Q: How can a minibinder fit a surface that mixes exposed hydrophobic side chains with charges of both signs? The target is a cyclic nucleotide-binding protein from Pseudonocardiaceae.

Target sequence: MDGQPVRLRDGRTVFVTRVSPADAEELGEALVEADRDTLYRRFCGPPPKVTPRLLAHLTELDFDRRYALVARDEAGKGVAIARYEATIQPGVAEIAVAVKPGWRRAGLATALVTKLAEAASRHGFSEFAATYLADNRAVADLLDSAGARRVITDGLADAAVRLPSQTSTVDL

Starting binder: DEAIASAFLTGALRVMVFQGKTREEVLKAIERYERLFHQGKIPQSRGLSPAEIDRLFKLLREYLEKLLQ

Co-folded model of the target and the binder:
Amino acid sequence: MDGQPVRLRDGRTVFVTRVSPADAEELGEALVEADRDTLYRRFCGPPPKVTPRLLAHLTELDFDRRYALVARDEAGKGVAIARYEATIQPGVAEIAVAVKPGWRRAGLATALVTKLAEAASRHGFSEFAATYLADNRAVADLLDSAGARRVITDGLADAAVRLPSQTSTVDL
Amino acid sequence: DEAIASAFLTGALRVMVFQGKTREEVLKAIERYERLFHQGKIPQSRGLSPAEIDRLFKLLREYLEKLLQ
């Protein structure tokens, strides 16, 4: 089984790997869905069709400015994704996370976002930002437990959280 | 808050580009957002000085050029 094993709180194991272009067919709709309700609704436009250009953007990653992880069950089926993408502000990355319903509340989203935060810190990011539906308790709880600050307007939340700084012992 | 504004503006620009809007249409929308930020008429502009707003919109226009390449 490829990937880093992660034991969930409910005893199941998932295997975490980086997203690659080979994942586009299986994961394309999930990657778009991670952003759908927040970004496209906020800007009053229809969600884009899942086109080859969009899939290439979401899966052809440099693992520096754009970074994505997929968690797969023991059968190899993708059950969660998480990603970050650089914003226009140096040091700030936007995150998105999606977990399939049968896999929620087992610590999976937290595990993926923690791995993303470690990767983002190594690549010079100091903050994550997210936009999400204000009544999305799962995302709100995750971000609140990480110490995020937020603004709620018209049913949407915009939040930011500082990442742990890189350890000074690494750079001494 | 700069981090919130940065994510908001970056996301808006990506949505417009992936919806197939032209460069001219996107630049026009950027000008509208810039006015809203300076007027304080959008919540994501809270706490930003005029200089911070100018810097963010300079970065946003630079990012548009990279994204269209």
């Amino acid at each position: 089984m490829d990937g880093q094993p992660v034991r969930l709180r409910d005893g199941r194991t998932v295997f975490v790997t980086r997203v690659s272009p080979a994942d586009a067919e299986e994961l394309g709709e999930a990657l778009v869905e991670a952003d759908r309700d927040t970004l496209y609704r906020r800007f009053c436009g229809p969600p884009p069709k899942v086109t080859p250009r969009l899939l290439a953007h979401l899966t052809e990653l440099d693992f520096d400015r754009r970074y994505a992880l997929v968690a797969r069950d023991e059968a190899g089926k993708g059950v969660a994704i998480a990603r970050y993408e650089a914003t226009i502000q140096p040091g700030v990355a936007e995150i998105a996370v999606a977990v399939k319903p049968g896999w929620r509340r087992a610590g999976l989203a937290t595990a993926l976002v923690t791995k993303l935060a470690e990767a983002a810190s190594r690549h010079g990011f100091s903050e994550f930002a997210a936009t999400y539906l204000a009544d999305n308790r799962a995302v709100a709880d995750l971000l609140d437990s990480a110490g995020a600050r937020r603004v709620i307007t018209d049913g949407l939340a915009d939040a930011a959280v500082r990442l742990p700084s890189q350890t000074s012992t690494v750079d001494l | 808050d700069e981090a919130i504004a940065s994510a908001f503006l970056t996301g808006a620009l990506r949505v417009m580009v992936f919806q197939g809007k032209t460069r001219e249409e996107v630049l026009k929308a950027i000008e509208r957002y810039e006015r809203l930020f300076h007027q304080g008429k959008i919540p994501q502009s809270r706490g930003l000085s005029p200089a911070e707003i100018d810097r963010l919109f300079k970065l946003l226009r630079e990012y548009l050029e990279k994204l269209l390449q």

A: All structures and binding outcomes here are computed, not measured. Each variant mutates the best binder so far, called the parent.

Q: Will R14Y with R55S let the binder engage the target more strongly?

A: No, far less strongly, by prediction. Arg14 in helix 1 forms salt bridges with target Glu85 and Glu94, while Arg55 in helix 3 has no stable contact. The variant cannot be placed reliably; losing the bridges is a plausible cause.

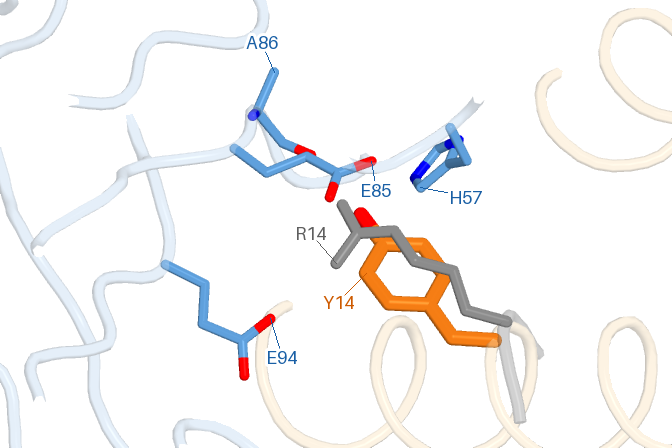
R14Y is overlaid on the parent's pose, old side chain gray and new orange, with target Glu85 and Glu94 in blue. Here and below, any dashes link polar atoms that lie close in one sampled model; the text goes by what most predictions agree on, which may be fewer bonds.

Q: What is the expected outcome of Y33M with L60H?

A: Probably diminished binding. In helix 2, Met33 loses Tyr33's glancing contact with target Phe43. In helix 3, His60 still meets target Ile88, but may suit that hydrophobic partner less than leucine. Binder Thr10 also loses its hydrogen bond to Ile88's backbone.

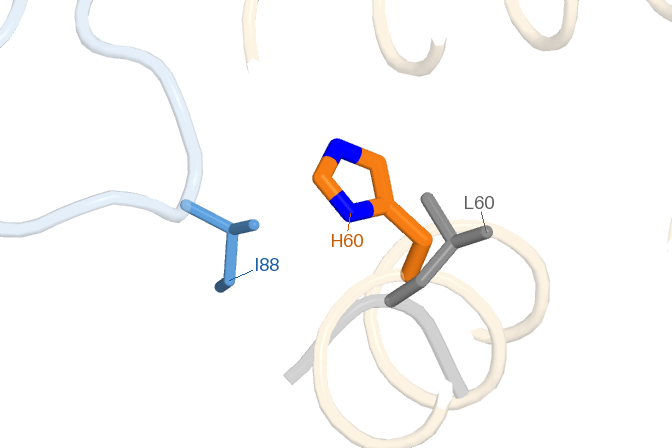
L60H is shown beside target Ile88.

Q: The variant with A3S and R14P binds about as well as the parent. True or false?

A: False; it is predicted to bind far worse, with no dependable placement. In the parent's first helix, Ala3 rests against target Val92. Proline cannot replace Arg14's salt bridges and may distort that helix, though serine could contribute too.

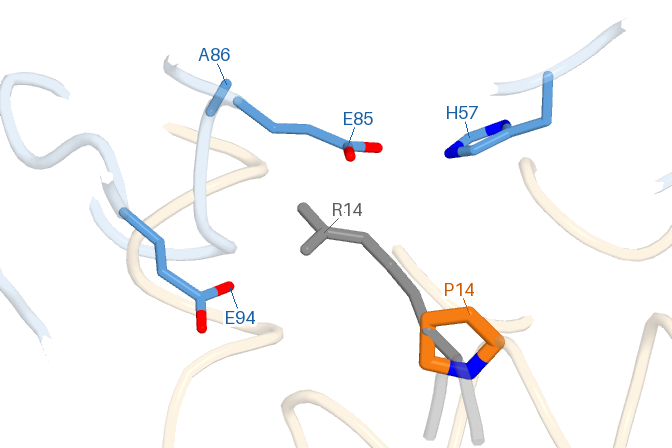
R14P is overlaid on the parent's pose near target Glu85 and Glu94.

Q: Should I4V with L59V be considered a gain-of-binding variant?

A: No, a large loss is predicted. In helix 1, Ile4 contacts target Asp158 and Ala159, whereas valine keeps only Asp158. Position 59 in helix 3 retains target Ile88. Elsewhere, binder Ala12 loses target Phe43 and binder Val15 loses target Leu39. Shorter side chains may loosen the fit despite new contacts with target Gln89 and Pro48.

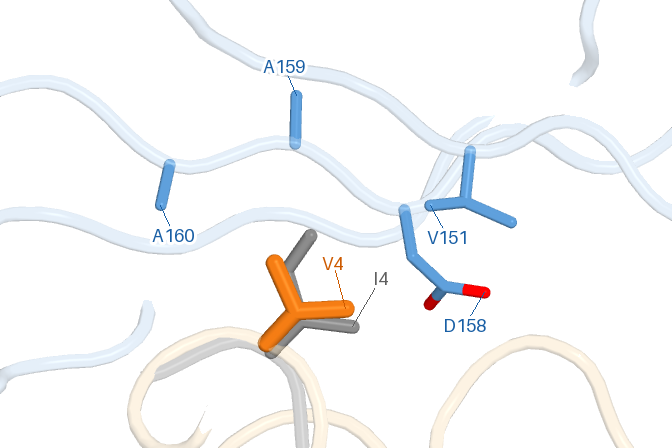
I4V is shown with target Asp158 and Ala159.

Q: Is binding preserved, improved or reduced following A12G and V15E?

A: Greatly reduced in the prediction, and the pose is uncertain. Both parent residues, in helix 1, touch target Phe43, and Val15 also meets target Leu39 and Tyr40. A charge may be costly on this hydrophobic patch, and glycine may weaken the helix.

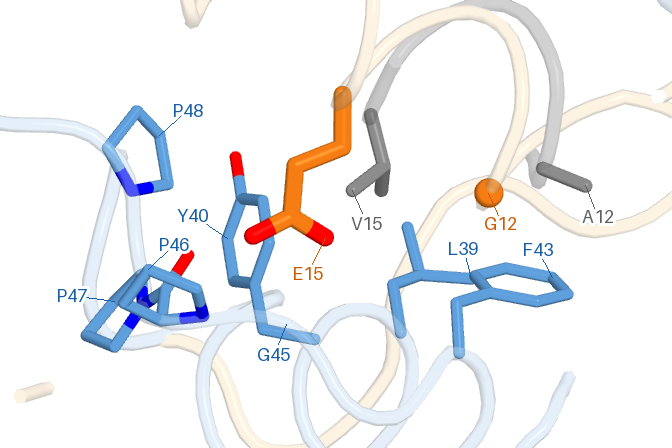
V15E and A12G are overlaid on the parent's pose near target Leu39, Tyr40 and Phe43.

Q: Compared with the parent, does A3L with F8Y improve binding?

A: No, predicted binding declines. Along helix 1, Leu3 keeps target Val92 and adds Glu127, while Tyr8 keeps Phe8's contacts with target Arg42 and Phe43. These contacts do not explain the decline.

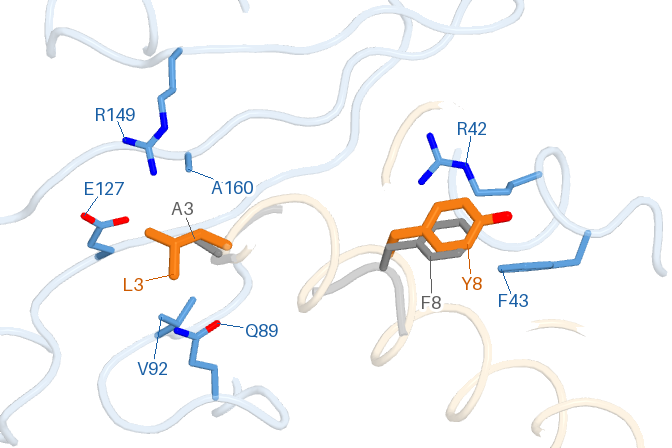
A3L and F8Y are shown with target Val92, Glu127, Arg42 and Phe43.

Q: Will F8D with A12S make the binder hold more strongly?

A: No, modelled binding is far weaker, with no trustworthy pose. Binder Phe8 and Ala12 both lie against target Phe43, whose aromatic ring is probably a poor partner for the charged and polar replacements together.

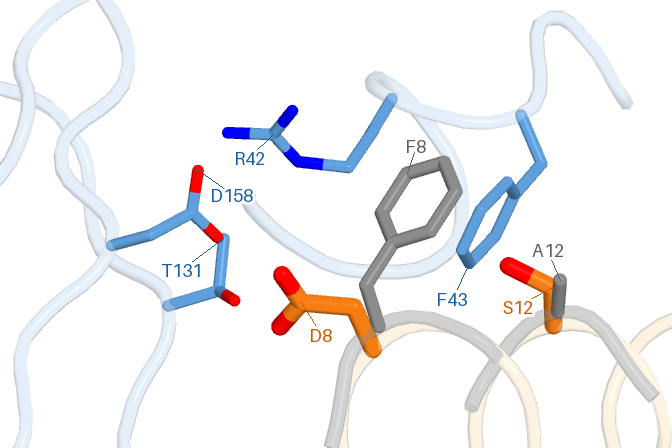
F8D and A12S are overlaid on the parent's pose near target Arg42 and Phe43.

Q: What is expected from A3N with G11W?

A: Probably weaker binding. In helix 1, Asn3 keeps target Val92 and adds hydrogen bonds to target Gln89 and Glu127. Trp11 presses against target Leu39 and Phe43, which glycine only grazes, but binder Val15 loses both. The bulky ring may displace existing packing.

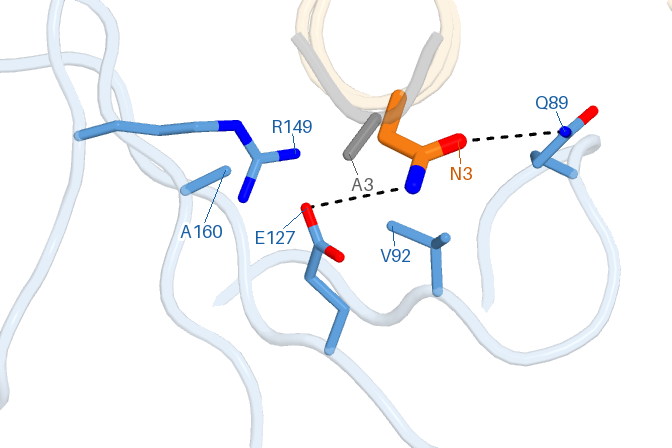
A3N is shown with target Gln89, Val92 and Glu127.

Q: D1W with L9M leaves binding about equal. True or false?

A: False; computed binding is far worse, and the placement is unreliable. The binder's terminal Asp1 forms a salt bridge with target Arg149, which tryptophan cannot make. Leu9 in helix 1 contacts target Ile88, so either mutation could matter.

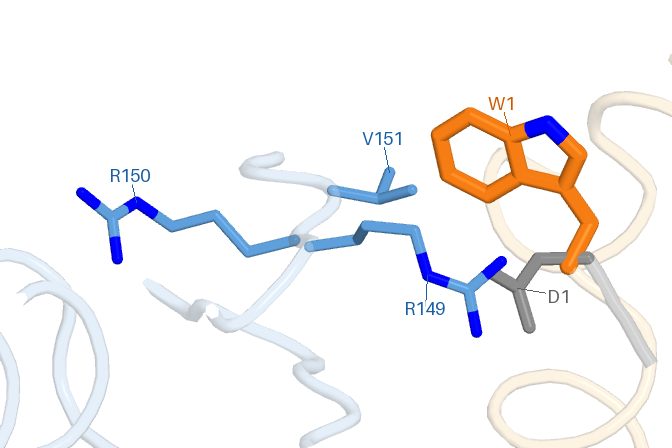
D1W is shown near target Arg149.

Q: Does T10A with L67A count as a gain of binding?

A: No, it is a large predicted loss, without a reliable pose. Thr10 in helix 1 touches target Thr87 and hydrogen-bonds to Ile88's backbone, while Leu67 in helix 3 only brushes target Arg53. Losing threonine's hydroxyl may matter, as may losing leucine's bulk within the binder.

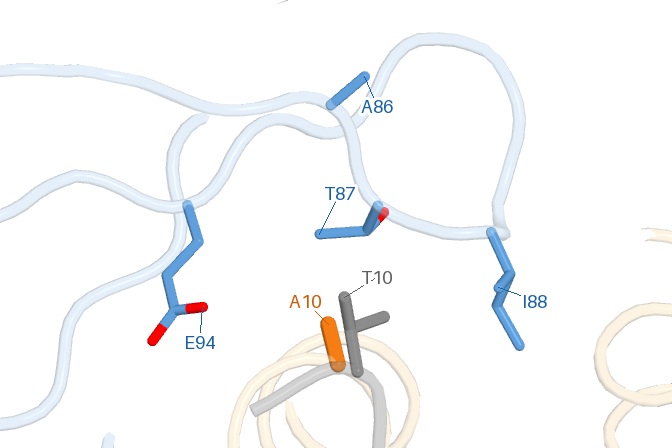
T10A is shown with target Thr87 and Ile88.

Q: Following S6A and V15F, is binding preserved, improved or reduced?

A: Improved, by prediction, and this variant becomes the parent. In helix 1, Ala6 settles against target Gln89, which serine only skims. Phe15 keeps target Leu39 and Phe43 and trades Tyr40 for Pro48. Alanine's preference for helices or the altered packing could help; neither mutation is tested alone.

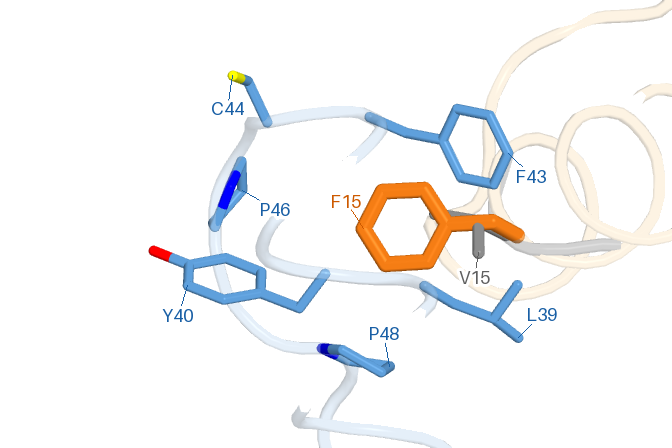
V15F is shown among target Leu39, Tyr40, Phe43 and Pro48.

Q: Against this parent, does E2V with F15N bind better?

A: Yes, predicted binding improves, and both mutations carry forward. Val2, early in helix 1, contacts target Gln89 as glutamate does. Asn15 keeps target Leu39 but gives up Phe43 and Pro48. The contacts leave the gain unexplained, but a ring at position 15 appears dispensable.

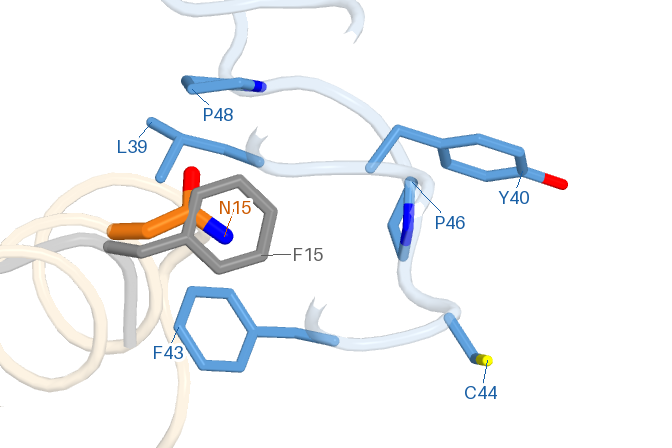
F15N is shown with target Leu39, Phe43 and Pro48.

Q: Will A12T with L13V engage the target more strongly?

A: Yes, more strongly in the prediction, making this the parent. Thr12 loses alanine's contact with target Phe43, and neighbouring position 13 has no lasting target contact before or after. Binder Phe8 loses target Arg42, while binder Phe18 gains a hydrogen bond with target Lys49, backbone to backbone. Helix 1 may sit a little differently.

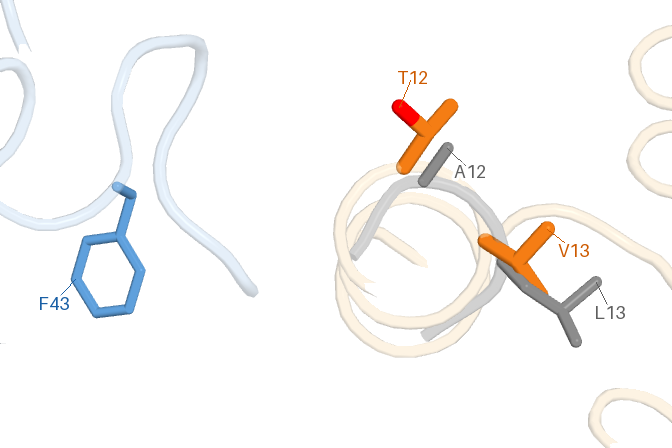
A12T and L13V are shown with target Phe43.

Q: What outcome is expected for I4E with L60K?

A: Probably greatly diminished binding, with the pose in doubt. Binder Ile4 lies against target Arg150, Asp158 and Ala159, and binder Leu60 against target Ile88. Both mutations put charges in place of hydrophobic packing, and Glu4 may also repel target Asp158.

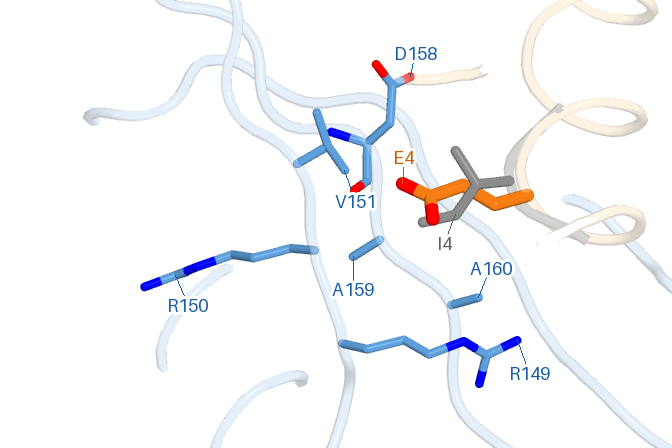
I4E is overlaid on the parent's pose near target Arg150, Asp158 and Ala159.

Q: The variant with I4F and A7V binds about as well as the parent. True or false?

A: True, about equally as modelled, so the parent stays. Phe4 keeps target Asp158 and Ala159, exchanging Arg150 for Val151 and Ala160. One helical turn along, Val7 meets target Glu94, Ala129 and Ala130, where alanine hardly reaches the surface. Binder Asp1 and Pro43 lose packing against target Arg149 and Val151 respectively, perhaps offsetting the additions.

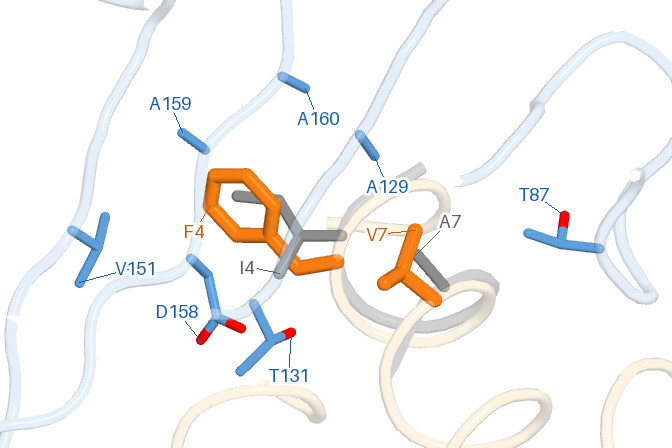
I4F and A7V are shown with target Ala129, Val151, Asp158 and Ala160.

Q: Which design is best overall?

A: The one carrying E2V, S6A, A12T, L13V and V15N relative to the start. Its predicted binding is far better than the starting binder's, and its interface is modelled with confidence.

Final binder: DVAIAAAFLTGTVRNMVFQGKTREEVLKAIERYERLFHQGKIPQSRGLSPAEIDRLFKLLREYLEKLLQ

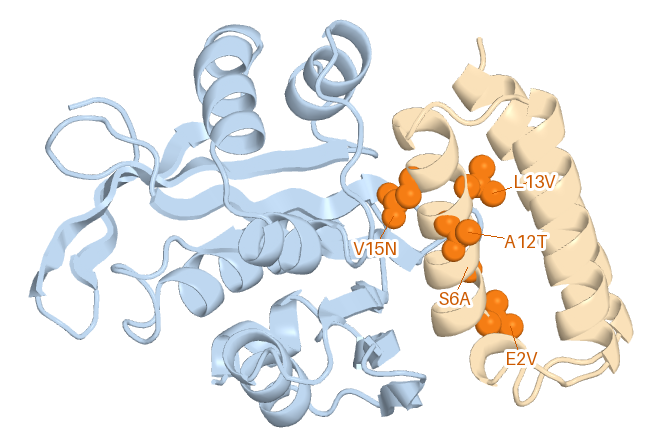
The final complex has the target pale blue, the binder pale orange and side chains differing from the start as orange spheres.

Q: What does this target want from a binder?

A: The predictions favor a first helix that matches each patch it crosses. Asp1 pairs with target Arg149, and Arg14 with target Glu85 and Glu94. Small Ala3 meets target Val92, a sizeable hydrophobic residue at position 4 covers target Ala159, and Thr10 hydrogen-bonds to target Ile88's backbone. Phe18 lies against target Arg53, Leu54 and His57. From helix 3, Leu56, Leu59, Leu60 and Tyr63 surround target Ile88, while the binder's loop residue Gln44 hydrogen-bonds to target Asp158.

Binder position 15 accepts hydrophobic or neutral polar side chains. The predictions disfavor variants that remove the salt bridges, trim Ile4 or Thr10, or put charges at positions 4, 8, 15 or 60. Because the mutations come in pairs, each single-position preference remains an inference.